# Side-chain changes in a nanobody against a PVC group metallopeptidase

The target was a metallopeptidase family protein from the PVC group, possibly a single domain of it: MAIDWYNLADQEVAAVYAALPSDLRACLASLAVTLESRPTSDEQLEEGDDEDLLGLFVGASFAEVADEAEPLPSAIRLFVENLRDEAEDDPARFRQEVRDTLLHELGHYLGLDEDGLTERGL

The starting binder was a nanobody (VHH) of 116 residues: QLQLVESGGGLVQAGGSMRLSCAASGTILTLEVGWHRQAPGKQRELVARIGLALTVYDDSVKGRFTISRDNTKNTVYLQMNSLKVEDTAVYYCAANRGGADGWDYWGQGTQVTVSS

The site combined helical target residues, including Tyr6, Asn7, Asp10, Val13, Ala14, Tyr17 and Arg25, with a strand running from Val33 to Leu35. In the nanobody's CDR2 loop, Leu52, Ala53 and Leu54 lay across this surface and hydrogen-bonded through their backbone to target Asp10, while Arg49 bonded to target Asn7. From CDR1, Leu29 and Thr30 rested against target Tyr17. Numbering is sequential along each chain and follows no antibody scheme.

All structures were predicted, and every effect on binding was a computational judgment of the modelled interface, not a measurement. Each variant was built on and compared with the best design so far, called the parent.

## CDR1 and CDR2 on the helical face

The first variant, with isoleucine in place of Leu29 and phenylalanine in place of Leu54, ranked worse than the starting design. Leu29 had touched target Tyr17 and Arg25, and Leu54 target Tyr6, Asn7, Asp10 and Leu35. The variant could not be placed reliably. Both replacements were hydrophobic, so shape may have mattered, but neither could be blamed alone.

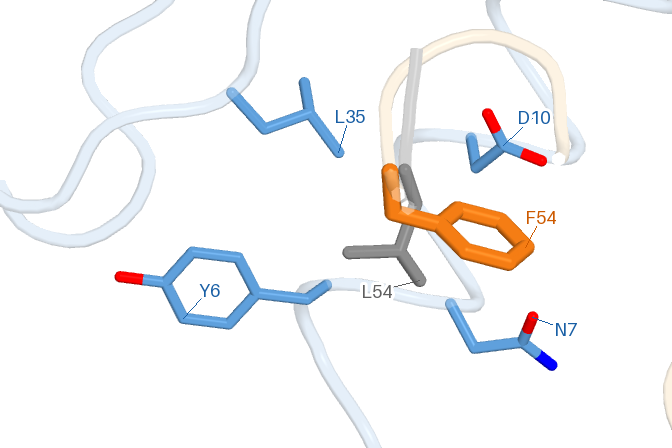
Phenylalanine in place of Leu54, overlaid on the parent's pose by target Tyr6, Asn7, Asp10 and Leu35 (old side chain gray, new orange, target blue). These views use one predicted model apiece and draw its polar contacts as dashes; the discussion ignores those that don't recur across predictions.

Valine in place of Leu52, together with tyrosine in place of Leu54, scored far above the parent. Val52 kept leucine's contacts with target Val13, Ala14 and Tyr17, while Tyr54 kept target Tyr6, Asp10 and Leu35 but lost Asn7. Both backbone bonds to Asp10 survived, and binder Leu29 now also reached target Leu28. The nanobody may have settled more snugly, though this pair alone could not show which change helped. Both were carried forward.

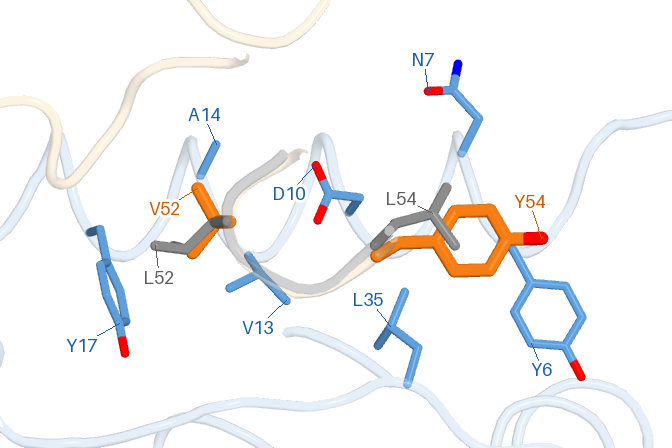
Valine in place of Leu52 and tyrosine in place of Leu54, with target Tyr6, Asp10, Val13, Tyr17 and Leu35.

## CDR2 beside target Asp10 and the strand

With phenylalanine in place of Gly51, computed binding went down sharply. The glycine had only grazed target Asp10, and the variant had no dependable pose. A ring here probably crowded the loop where its backbone approached that aspartate.

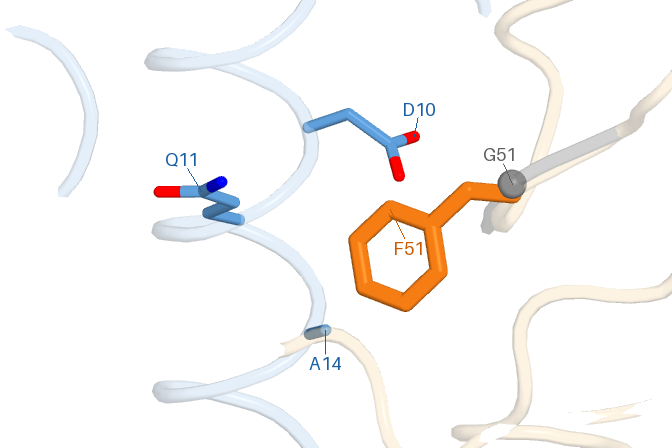
Phenylalanine in place of Gly51, overlaid on the parent's pose near target Asp10, Gln11 and Ala14.

Lysine in place of Gly51 was computed to be strongly unfavorable. It hydrogen-bonded to target Asn7 and lay against Asp10, but binder Tyr54 lost its backbone bond to that aspartate. A positive charge beside a carboxylate looks attractive, yet making room for it seems to have disturbed a more valuable arrangement.

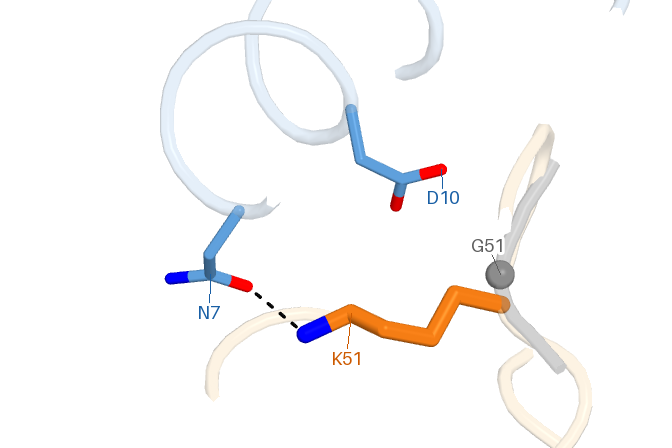
Lysine in place of Gly51, beside target Asn7 and Asp10.

A variant with arginine in place of Gly51 and histidine in place of Ala53 ranked far worse. In the parent, Ala53 nestled against target Val33, Thr34 and Leu35, and its backbone hydrogen-bonded to both Asp10 and the backbone of Leu35. No trustworthy pose emerged, and either enlargement could have obstructed this close approach.

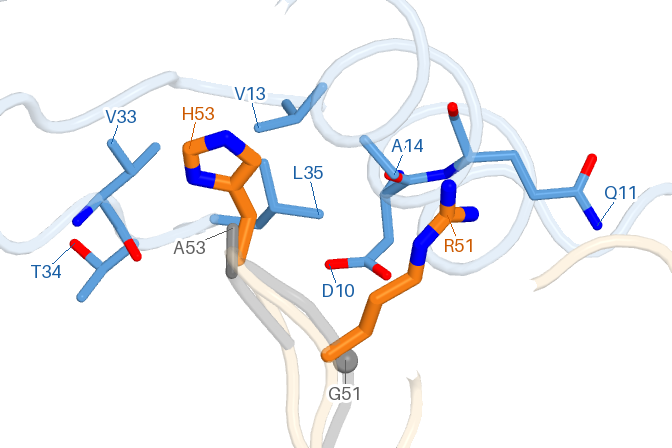
Arginine in place of Gly51 and histidine in place of Ala53, overlaid on the parent's pose near target Asp10 and Val33 to Leu35.

Tryptophan in place of Ala53 scored far below the parent. The model could no longer position the nanobody with confidence. Backbone hydrogen bonds require the chains to come close, and an indole probably could not fit where a methyl group had met the target strand.

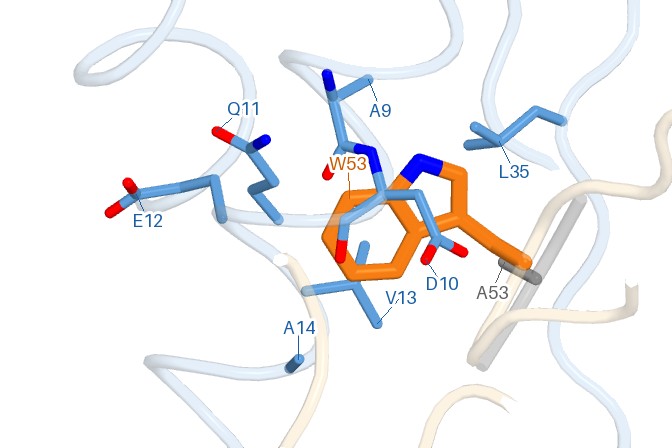
Tryptophan in place of Ala53, overlaid on the parent's pose near target Asp10, Val13 and Leu35.

## Contacts around target Tyr17, Asn7 and Leu35

Valine in place of Leu29 sent computed binding far down. Leucine had contacted target Tyr17, Arg25 and Leu28; valine kept Tyr17 and touched Ala29 but lost the others. The shorter side chain apparently lacked the reach to cover this patch, despite being hydrophobic too.

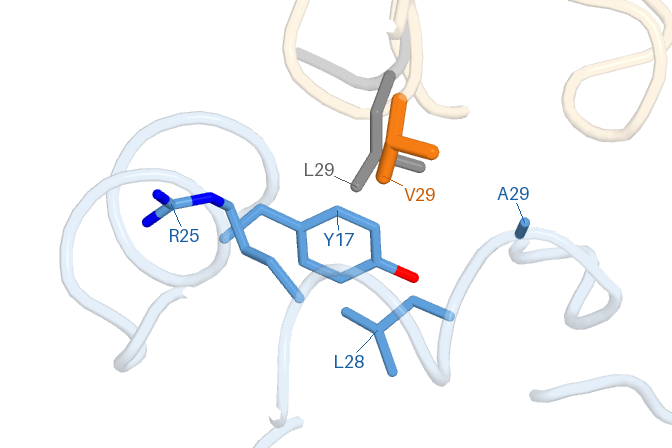
Valine in place of Leu29, with target Tyr17, Arg25, Leu28 and Ala29.

Histidine in place of Arg49 ranked far worse. In this parent the arginine only brushed target Asp4 and Asn7, and histidine made no lasting contact. So small a loss did not explain the size of the drop, although arginine's positive charge may have complemented the nearby acidic target residues.

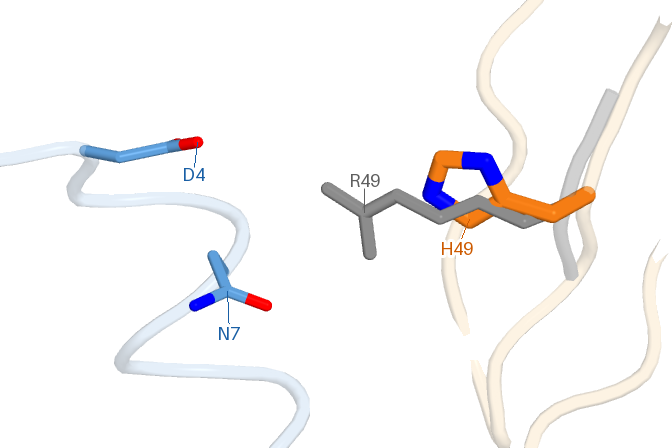
Histidine in place of Arg49, near target Asp4 and Asn7.

Aspartate in place of Thr30, combined with threonine in place of Arg49, was computed to be unfavorable. Thr30 had met target Tyr17 and Ala18, whereas Asp30 met only Tyr17, and Thr49 had no stable partner on the target. Lost packing or a more negative binder could have contributed; the two changes were not separated.

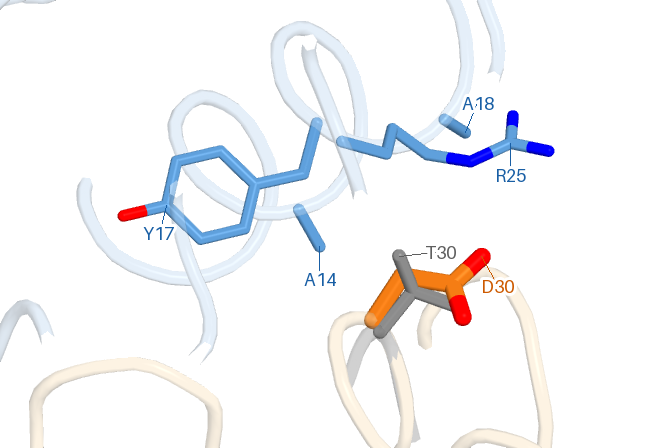
Aspartate in place of Thr30, with target Ala14, Tyr17, Ala18 and Arg25.

With glutamine in place of Leu29 and asparagine in place of Ala53, the design scored far below the parent. Its pose was too uncertain to read. Polar amides had replaced nonpolar groups facing target Tyr17 and Leu28 at one site and the strand at the other, and burying either without hydrogen-bond partners would probably be costly.

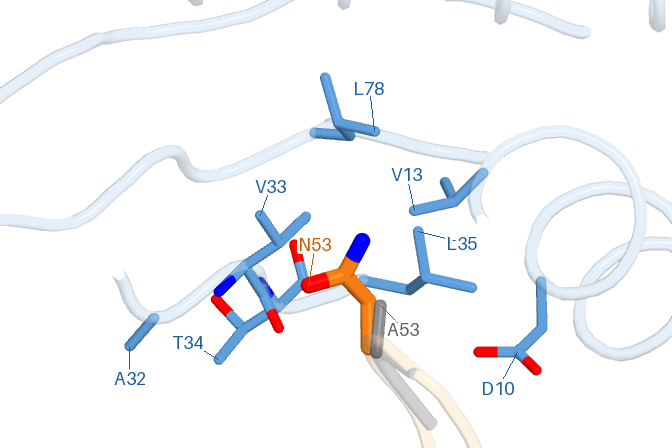
Asparagine in place of Ala53, overlaid on the parent's pose near target Asp10, Val13 and Val33 to Leu35.

Tyrosine in place of Ala53 was computed to be highly unfavorable. Alanine's close fit against the target strand gave way to an uncertain pose, as in every variant that enlarged this position. Limited space was the simplest common explanation.

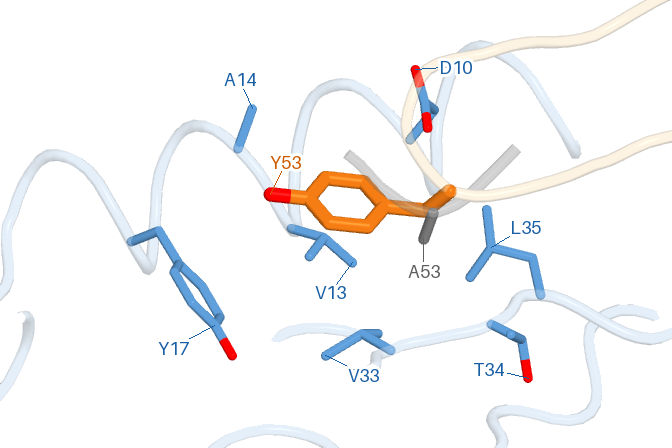
Tyrosine in place of Ala53, with target Asp10, Val13, Tyr17 and Val33 to Leu35.

## CDR3 and the flanks of CDR2

Aspartate in place of Arg97, along with valine in place of Gly98, ranked better than the parent. Neither original residue had engaged the target consistently, nor did Asp97, but Val98 settled against target Asp10, Gln11 and Ala14. Added packing on the helix was a plausible cause, although an indirect effect of the charge reversal remained possible. Both changes passed into the new parent.

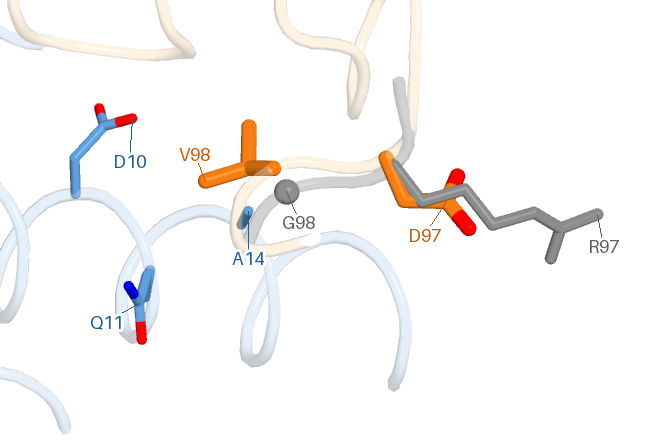
Aspartate in place of Arg97 and valine in place of Gly98, with target Asp10, Gln11 and Ala14.

Leucine in place of Tyr54, paired with proline in place of Val98, left computed binding about level. Leu54 reached target Asn7, and binder Arg49 hydrogen-bonded to it. However, Pro98 touched only target Ala14, and binder Ala53 lost its contact with target Thr34 and its backbone bond to Leu35. Gains and losses may have cancelled, and the parent was retained.

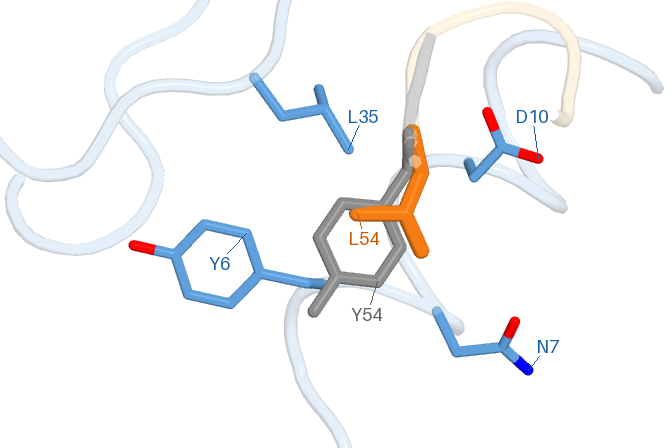
Leucine in place of Tyr54, with target Tyr6, Asn7, Asp10 and Leu35.

A variant carrying isoleucine in place of Thr55 and phenylalanine in place of Trp103 scored about the same as the parent. Neither position had a persistent target contact before or after, consistent with the neutral result. Neither change was kept.

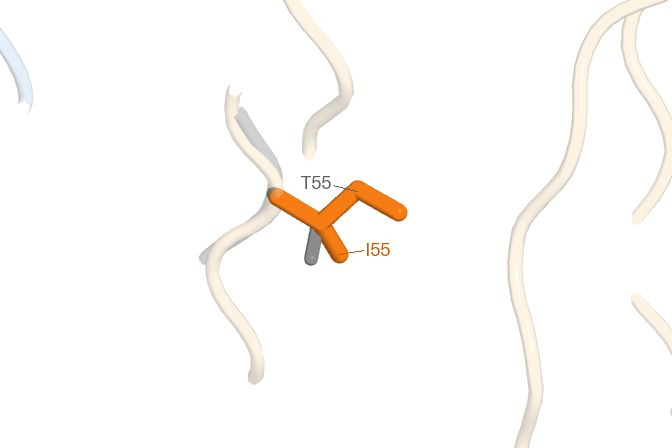
Isoleucine in place of Thr55, with no target residue near enough to draw.

Lysine in place of Asn96 was computed to be roughly neutral. Neither side chain engaged the target steadily, so the added charge apparently found no useful partner. The parent stayed as it was.

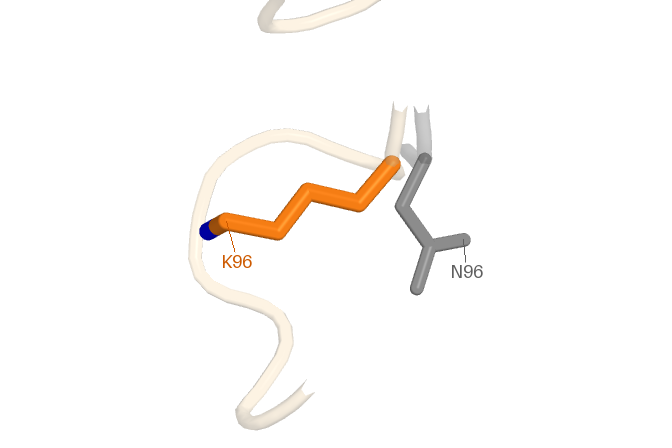
Lysine in place of Asn96, with no target residue within drawing range.

With leucine in place of Tyr54 as the only change, computed binding went up. Leucine kept tyrosine's contacts and added target Asn7, to which binder Arg49 again hydrogen-bonded. This time Val98 remained and Ala53 kept its hold on the target strand. The smaller side chain may have let the binder close in around Asn7. This return to the starting residue was carried forward, and it suggested that Val52 had driven the earlier paired gain.

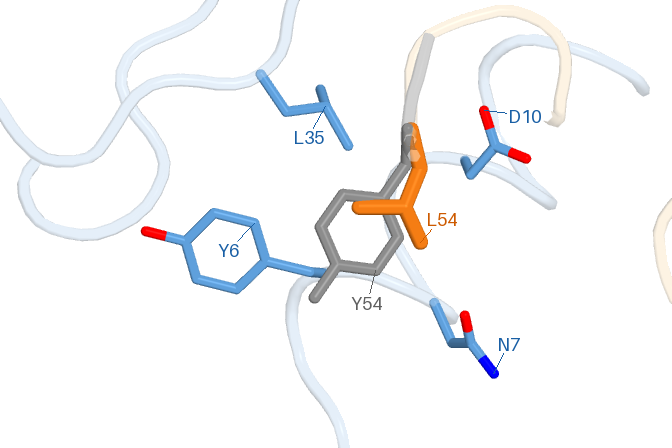
Leucine in place of Tyr54, beside target Tyr6, Asn7, Asp10 and Leu35.

Lysine in place of Arg49, together with alanine in place of Val98, ranked worse. Lys49 lost the hydrogen bond to target Asn7, and Ala98 merely skimmed target Ala14. Binder Ala53 also lost target Thr34 and the backbone bond to Leu35. Lysine's shorter reach, alanine's smaller surface or both could have been responsible.

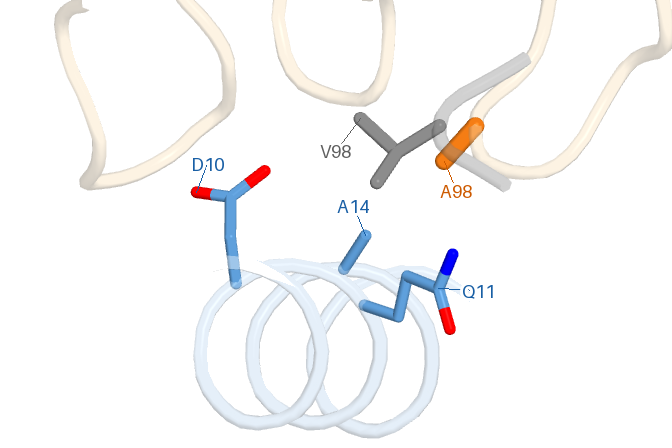
Alanine in place of Val98, with target Asp10, Gln11 and Ala14.

## The whole interface

The best design overall had this sequence: QLQLVESGGGLVQAGGSMRLSCAASGTILTLEVGWHRQAPGKQRELVARIGVALTVYDDSVKGRFTISRDNTKNTVYLQMNSLKVEDTAVYYCAANDVGADGWDYWGQGTQVTVSS

It carried valine in place of Leu52, aspartate in place of Arg97 and valine in place of Gly98, and it ranked far better than the start. Its confidently predicted interface involved all three CDR loops, with framework residues Asn71 and Thr72 resting on target Ala29.

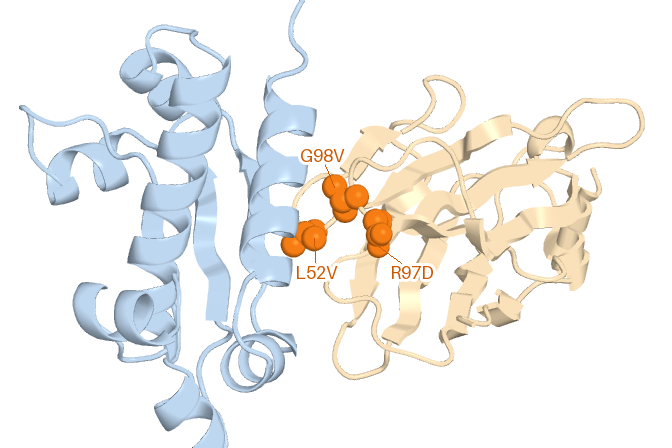
The final complex, with the target pale blue, the binder pale orange and side chains that differ from the start as orange spheres.

The predictions favored a compact CDR2 whose backbone at positions 52 to 54 could hydrogen-bond to target Asp10 and, at 53, to Leu35. That meant glycine at 51, alanine at 53, leucine at 54 and probably valine at 52. Around this core, they favored leucine at binder position 29 to reach target Tyr17, Arg25 and Leu28, and arginine at 49 near target Asn7. Valine at binder position 98 appeared to suit the helix around Gln11 and Ala14, though it was only tested alongside other changes.

The changes to avoid, by these predictions, were bulky side chains at binder positions 51 and 53, a shorter one at 29 and replacement of Arg49. New side-chain contacts looked most useful when they left the CDR2 backbone hydrogen bonds intact.